Researcher: The target is a cyclase from Araneoidea, possibly just one domain of it: MDAPCHFAKGRWTVDQIPLNHLVAPAAVIDITKKAELDRDALVQIEDLQNWEMITGHTLNGTIIMIRSGWGRRWPNRESYTGTADYDPTKLHFPGMSKEAAQWLVDKRQIYGVGIDTLSVDNGVSQDFPTHRILYDKNIFGLENVANMEKLPIYGTTLYVMPMKVGKASGAPTRIMATYPKHLPFYWGK

The starting nanobody, numbered sequentially like the target: QVQLQESGGGLVQAGGSLRLSCAVSGSIPSFSNMDWYRQAPGKQRELVASLIFLITAMYADSVKGRFTITRDNAKNTVYLQMNSLKPEDTAVYYCHATAYGPGPGIKPQDYWGQGTQVTVSS

Co-folded model of the target and the binder:
Amino acid sequence: MDAPCHFAKGRWTVDQIPLNHLVAPAAVIDITKKAELDRDALVQIEDLQNWEMITGHTLNGTIIMIRSGWGRRWPNRESYTGTADYDPTKLHFPGMSKEAAQWLVDKRQIYGVGIDTLSVDNGVSQDFPTHRILYDKNIFGLENVANMEKLPIYGTTLYVMPMKVGKASGAPTRIMATYPKHLPFYWGK
Amino acid sequence: QVQLQESGGGLVQAGGSLRLSCAVSGSIPSFSNMDWYRQAPGKQRELVASLIFLITAMYADSVKGRFTITRDNAKNTVYLQMNSLKPEDTAVYYCHATAYGPGPGIKPQDYWGQGTQVTVSS
């Protein structure tokens, strides 16, 4: 977890994040098709608006969870980072556009953004505009999120459980997800 | 219950054109992605074109400007217009759909067609 103060001075540390922001509905933004065609793919405003249109629900009061499909590339570091080199200027992976981040802070009230890549900014980003936009508004970040493929796009409650370290800018975090299950089909009933 | 049926494959000379069709039958899902994949012998299956939420068309770089994905809402059919065909376009072409369920907690469901052979001779 990246606390808001990681990129924005005077913003929330890990211990200052309200509990009601750490237990919230997930909105899973699925960009797996975009990412399959473009390793530098970005969540755009239309992806967010399409989620609201499809589900009939608002992004307000949610944690945004970006599913790019990158989680399957772990543990292959070259596949996950987009480079065999240890040079951060050669990173390639999906992220969220600064325009989408700005739209979220201007037009919605979200609690956090999680992604199944190394960063909420895509791998080619040099100045991390999405981090700065989100964290300036006390929106926390979750990176390297595992098991995204198991989530429905709607109806999940997340329990984000960072280690509570006083005045920390980030922490190791366990994430639990709950959602309604369809009853199993029973032969004979 | 949802079935995808491809048609329009065949043999064509390089530089020629084909139009693939994917008819959707059964209970029609809510907003969906509709895609075309292809698999050449000994290769992994690859995404060729996607119609995201039946609105936004996206293409693999290898087919941009040559292939066009479209939909006919009245017929519940998705098309792949393939122009300027090359021998490297030879593959089995699969129609694919991702359907989003109407209720909370329902995972996206994937549907595959059986595939149609496209062979491009030099």

Modeller: All structures and binding effects here are model predictions, so experiments could show something different.

Researcher: What does S50W do in CDR2?

Modeller: It is predicted to weaken binding sharply. The binder's small serine only grazes target K33, and with tryptophan the complex cannot be modelled reliably. There may be no room for so large a ring. The starting design remains the running best.

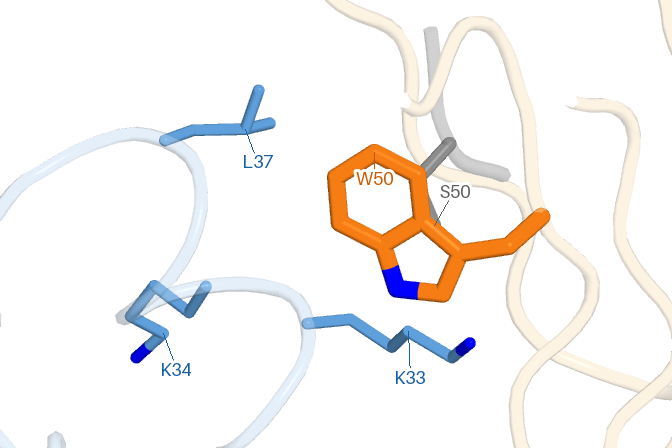
S50W near target K33, K34 and L37, with the old side chain gray, the new one orange and target residues blue. Dashes in these pictures mark polar contacts in a single prediction; the discussion ignores those that don't recur across predictions.

Researcher: How about M58A+H96F+P104A?

Modeller: Predicted binding is about the same, so these are not kept. Binder position 58 in CDR2 loses its contact with target K34, position 104 in CDR3 leaves target Y154, and position 96 still just brushes target K33. As the binder moves, its I52 reaches target K34 and its T56 hydrogen-bonds to target N50, which may compensate.

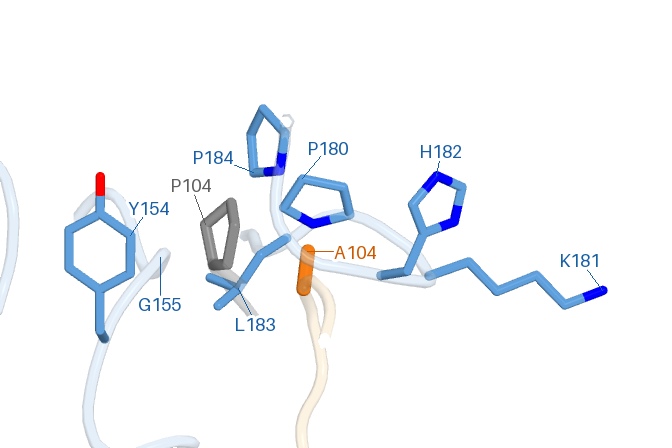
P104A beside target Y154, K181 and H182.

Researcher: And F31I+Y100V, in CDR1 and CDR3?

Modeller: That pair is a predicted loss and is dropped. Binder F31 rests against target I54, whereas isoleucine finds no stable partner. Valine at 100 keeps the contact with target I153 as the binder repositions. Smaller side chains may cover this nonpolar patch less well, though either substitution could be responsible.

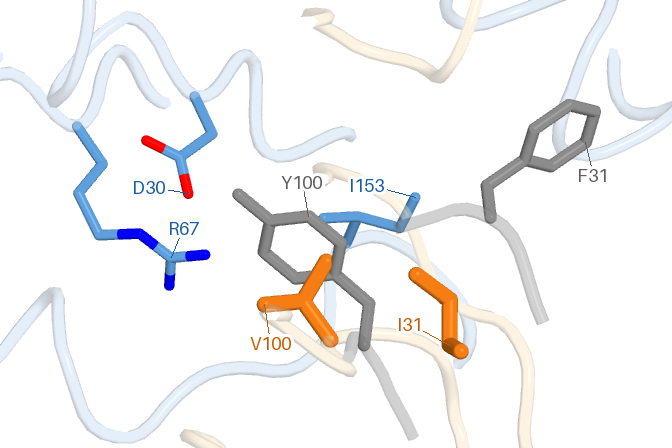
Y100V and F31I, with the old binder laid onto the new pose, and target D30, R67 and I153.

Researcher: What happens with N33T in CDR1?

Modeller: It is predicted to strengthen binding and becomes the running best. Threonine, like asparagine, only skims target K33. The new contacts are in CDR3: the backbone of binder P104 hydrogen-bonds to target H182, and binder K107 lies against target Y179 and hydrogen-bonds to it. The effect seems indirect, perhaps through how the loops settle.

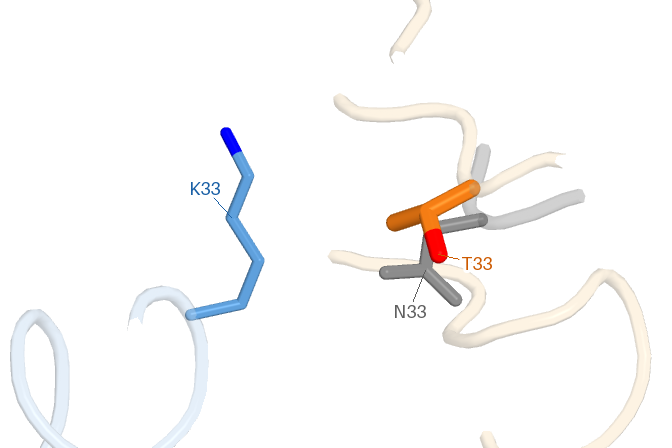
The binder's N33T next to target K33.

Researcher: What about K107F in CDR3?

Modeller: Predicted binding is essentially unchanged, and the lysine stays. Phenylalanine gives up the hydrogen bond to target Y179 but lies against both that ring and target P152. Elsewhere, binder Y100 gains contact with target I54 and loses a hydrogen bond to target D30. It looks like an even trade of polar for nonpolar contact.

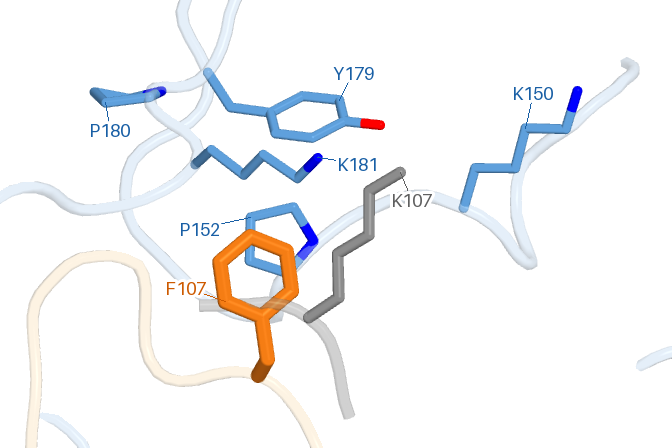
K107F beside target P152 and Y179.

Researcher: How does T33I+G103N+Y111L fare?

Modeller: It brings a large predicted loss and is discarded. Binder I33 now presses against target K33, and L111 retains the tyrosine's contact with target W187, but N103 loses glycine's light touch on target Y154. CDR3 hydrogen bonds to target Y154, Y179 and H182 disappear. The loop may need glycine's flexibility, although this trial cannot separate the three.

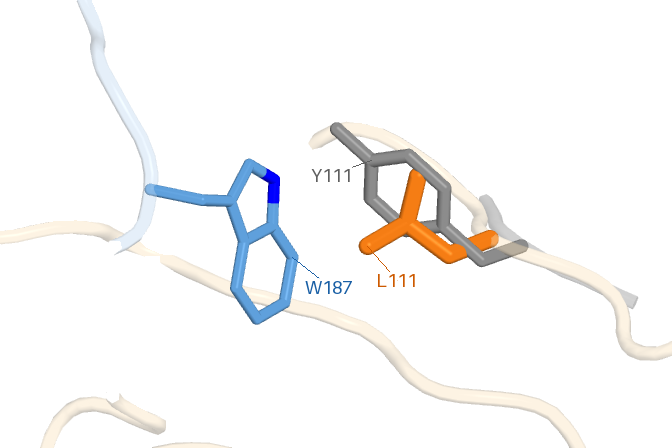
Y111L beside target W187.

Researcher: And P29W+H96D+G103I?

Modeller: Binding is predicted to weaken greatly, so the running best stands. Binder P29 in CDR1, and H96 and G103 in CDR3, have only faint contacts, with target W187, K33 and Y154 respectively. The variant has no dependable binding arrangement, so contacts cannot reveal the cause.

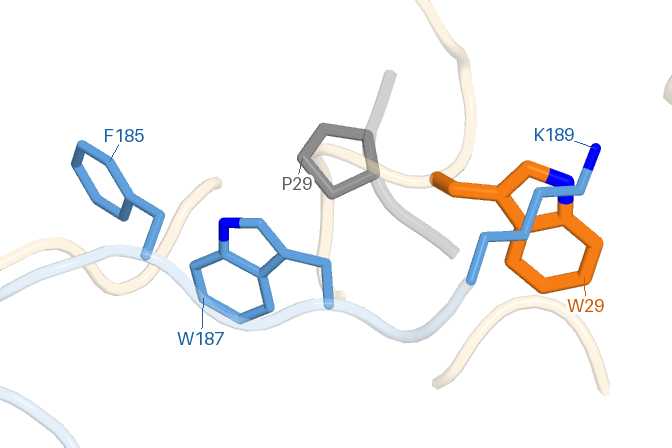
P29W near target F185, W187 and K189.

Researcher: What comes of F31Y+S32H+F53H, across CDR1 and CDR2?

Modeller: A predicted loss, and none is retained. Binder Y31 extends its contact from target I54 to T55 and I153, H53 still meets target I54, and position 32 stays out of contact. However, CDR3 loses its hydrogen bonds to target Y179 and H182, which may outweigh the extra coverage.

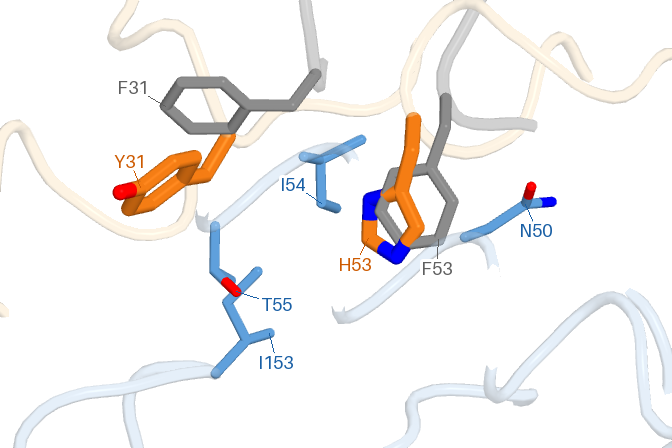
F31Y and F53H with target N50, I54, T55 and I153.

Researcher: What does P108V do in CDR3?

Modeller: It is predicted to weaken binding substantially and is left behind. The binder's proline lightly touches target R67, K150, L151 and P152, while valine makes no lasting contact. The binder moves, and CDR3 lets go of target Y179 and H182. Proline may help shape this version of the loop, a job valine seems unable to do.

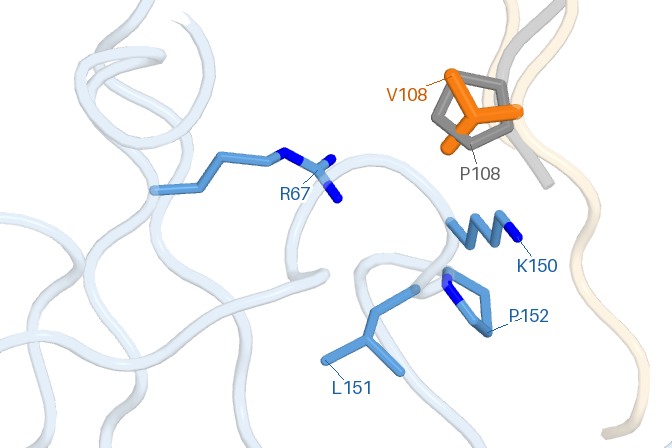
P108V near target R67, K150, L151 and P152.

Researcher: How about F53K+P102R+G103P?

Modeller: The set gives a large predicted loss and is not adopted. Binder position 53 swaps nonpolar contact with target I54 for a salt bridge to target E46. In CDR3, position 102 loses its backbone hydrogen bond to target Y154, and 103 disengages. With the binder displaced, its framework Y37 also parts from target E36. The new salt bridge apparently cannot cover these costs.

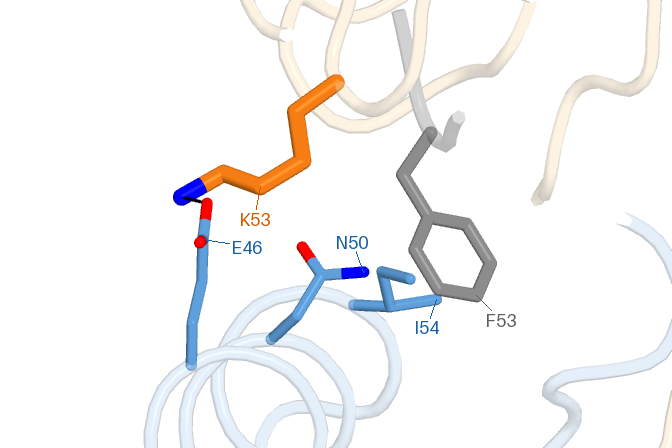
F53K with target E46, N50 and I54.

Researcher: And T98I+G105V, both in CDR3?

Modeller: Together they are predicted to strengthen binding, making a new running best. Binder I98 leans on target K33, which threonine hardly reaches, plausibly because a lysine's hydrocarbon stem suits a nonpolar neighbour. Position 105 loses its backbone hydrogen bond to target Y154 and has no steady partner. The binder resettles, bringing its F31 against target T55, F53 against target I153 and I55 against target I54. Neither substitution can be credited alone.

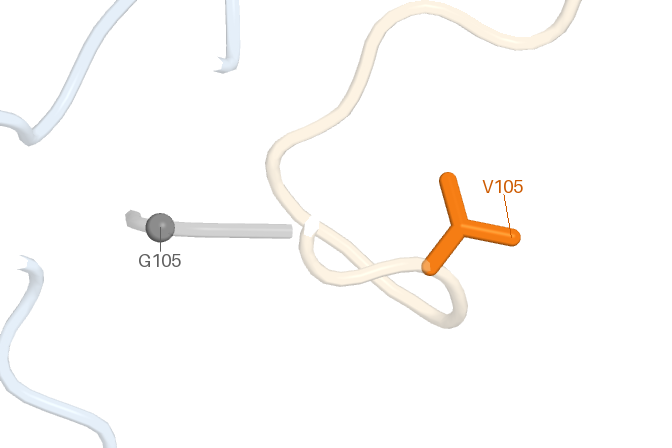
G105V, with the old binder laid onto the new pose and no target residue near enough to draw.

Researcher: What is the result of P102R+K107F+P108R, all in CDR3?

Modeller: It is a predicted gain, and all three join the running best. Binder R108 trades proline's contact with target L151 for a salt bridge to target D30 and a hydrogen bond to target T32, despite the like charge of target K33 nearby. Position 107 moves from target K150 to L151, P152 and Y179, a surface suited to an aromatic ring. Position 102 leaves target P152 and Y154.

In the new orientation, binder F31 loses its nonpolar contacts, while F53 gains target D47 and N50. K107F alone is neutral in an earlier design, so the arginine at 108 is a tempting explanation, but it is never tested separately.

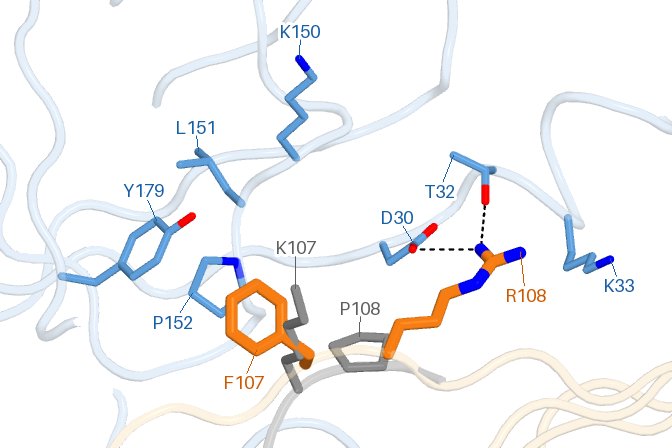
P108R and K107F, with the old binder laid onto the new pose, and target D30, T32, K33, L151, P152 and Y179.

Researcher: What about F53D+Y100G?

Modeller: Predicted binding weakens markedly, and both are set aside. Binder F53 lies along target E46, D47 and N50, and Y100 covers target I54 and I153. Neither replacement holds any contact, and the binder shifts, breaking its H96 hydrogen bond to target K33. Aspartate is probably repelled by the acidic helix, while glycine has no side chain to cover the isoleucines.

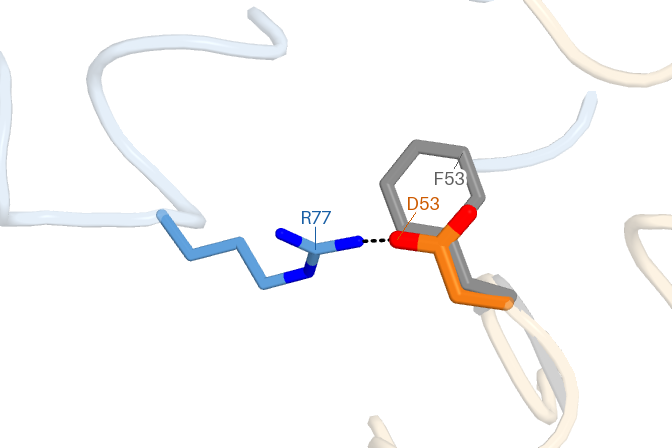
F53D, with the old binder laid onto the new pose, and target R77.

Researcher: And Y100W+G103F in CDR3?

Modeller: These are predicted to weaken binding, so the running best is unchanged. Binder W100 keeps target I54 and I153 and adds D30, while F103 meets target H57 and Y154, where glycine has only a glancing contact. The added contacts do not explain the loss.

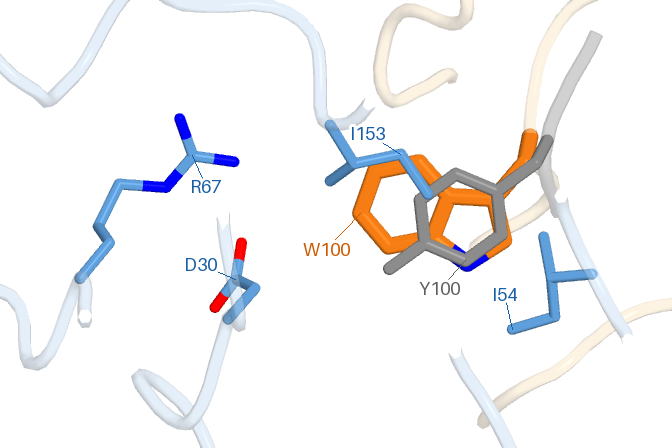
Y100W with target D30, I54, R67 and I153.

Researcher: What does D35S do in CDR1?

Modeller: It causes a large predicted loss and is not carried forward. Binder D35 sits against target K33 and forms a salt bridge with it. With the shorter, uncharged serine, no credible complex emerges. Since nothing else is substituted, this suggests that the charge pair anchors the interface.

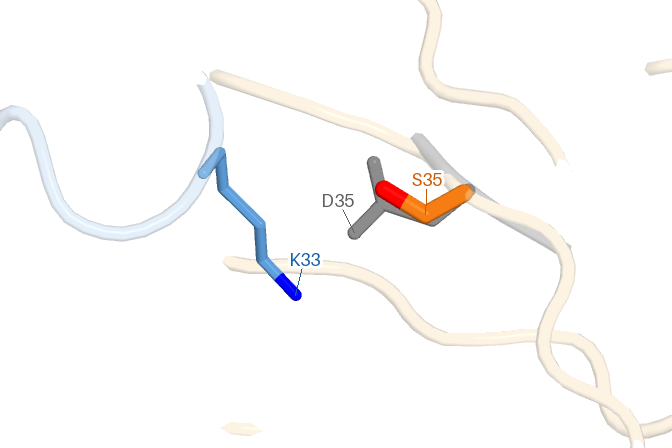
D35S and target K33, with the variant laid onto the earlier design's pose.

Researcher: How does D35P+I98F+Y100F fare?

Modeller: Binding is predicted to weaken severely, with no trustworthy placement of the binder, so these are dropped. Binder D35 and I98 both contact target K33 beforehand, and Y100 meets target I54 and I153. Losing the aspartate could be enough, as with serine, so little can be concluded about either phenylalanine.

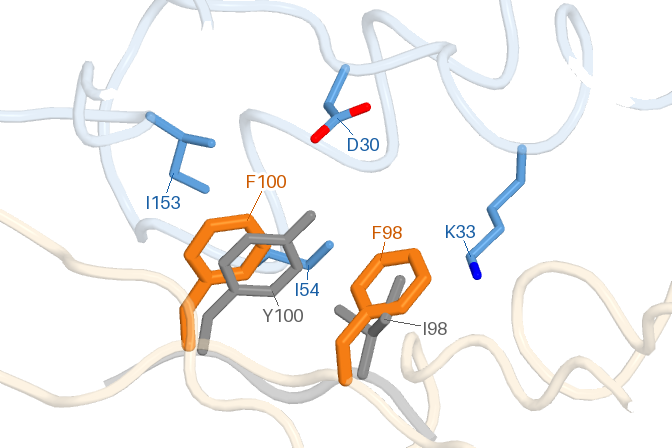
Y100F and I98F, with the variant laid onto the earlier design's pose, and target D30, K33, I54 and I153.

Researcher: And Y59L in CDR2?

Modeller: There is no appreciable predicted change, and the tyrosine stays. Either side chain only brushes target L37, consistent with a peripheral position. Binder V105 loses contact with target Y179 at little apparent cost.

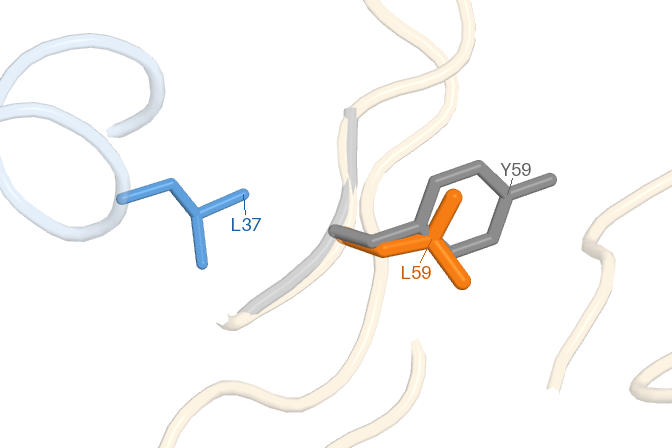
Y59L near target L37.

Researcher: Which design is best overall?

Modeller: The one carrying N33T+T98I+P102R+G105V+K107F+P108R, with a confidently modelled interface and a large predicted gain over the start. Its sequence is: QVQLQESGGGLVQAGGSLRLSCAVSGSIPSFSTMDWYRQAPGKQRELVASLIFLITAMYADSVKGRFTITRDNAKNTVYLQMNSLKPEDTAVYYCHAIAYGRGPVIFRQDYWGQGTQVTVSS

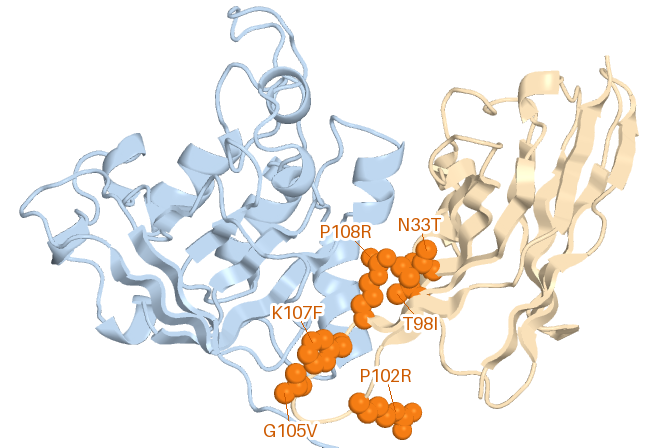
The final complex, with the target pale blue, the binder pale orange and side chains that differ from the start as orange spheres.

Researcher: What does this target want from a binder?

Modeller: Above all, the predictions favor a well-fitted site for target K33: an acid at binder 35, hydrogen bonds from binder Y37 and H96, and nonpolar support from binder I98. Alongside, binder L47, I52 and M58 cover the helix bearing target K34, E36 and L37.

They also favor aromatic rings at binder 53, against target E46, D47 and N50, and at binder 100, over target I54 and I153. Nonpolar binder V105, I106 and F107 cover target L151 to Y154, Y179 and P180, with the I106 backbone hydrogen-bonding to target I153 and Y154. Binder R108 supplies a positive partner for target D30.

The predictions argue against removing the acid at binder 35, or placing tryptophan at 50 or valine at 108. Replacing binder F53, Y100 or G103 also accompanies predicted losses every time, though always alongside other substitutions, so those cautions are less certain.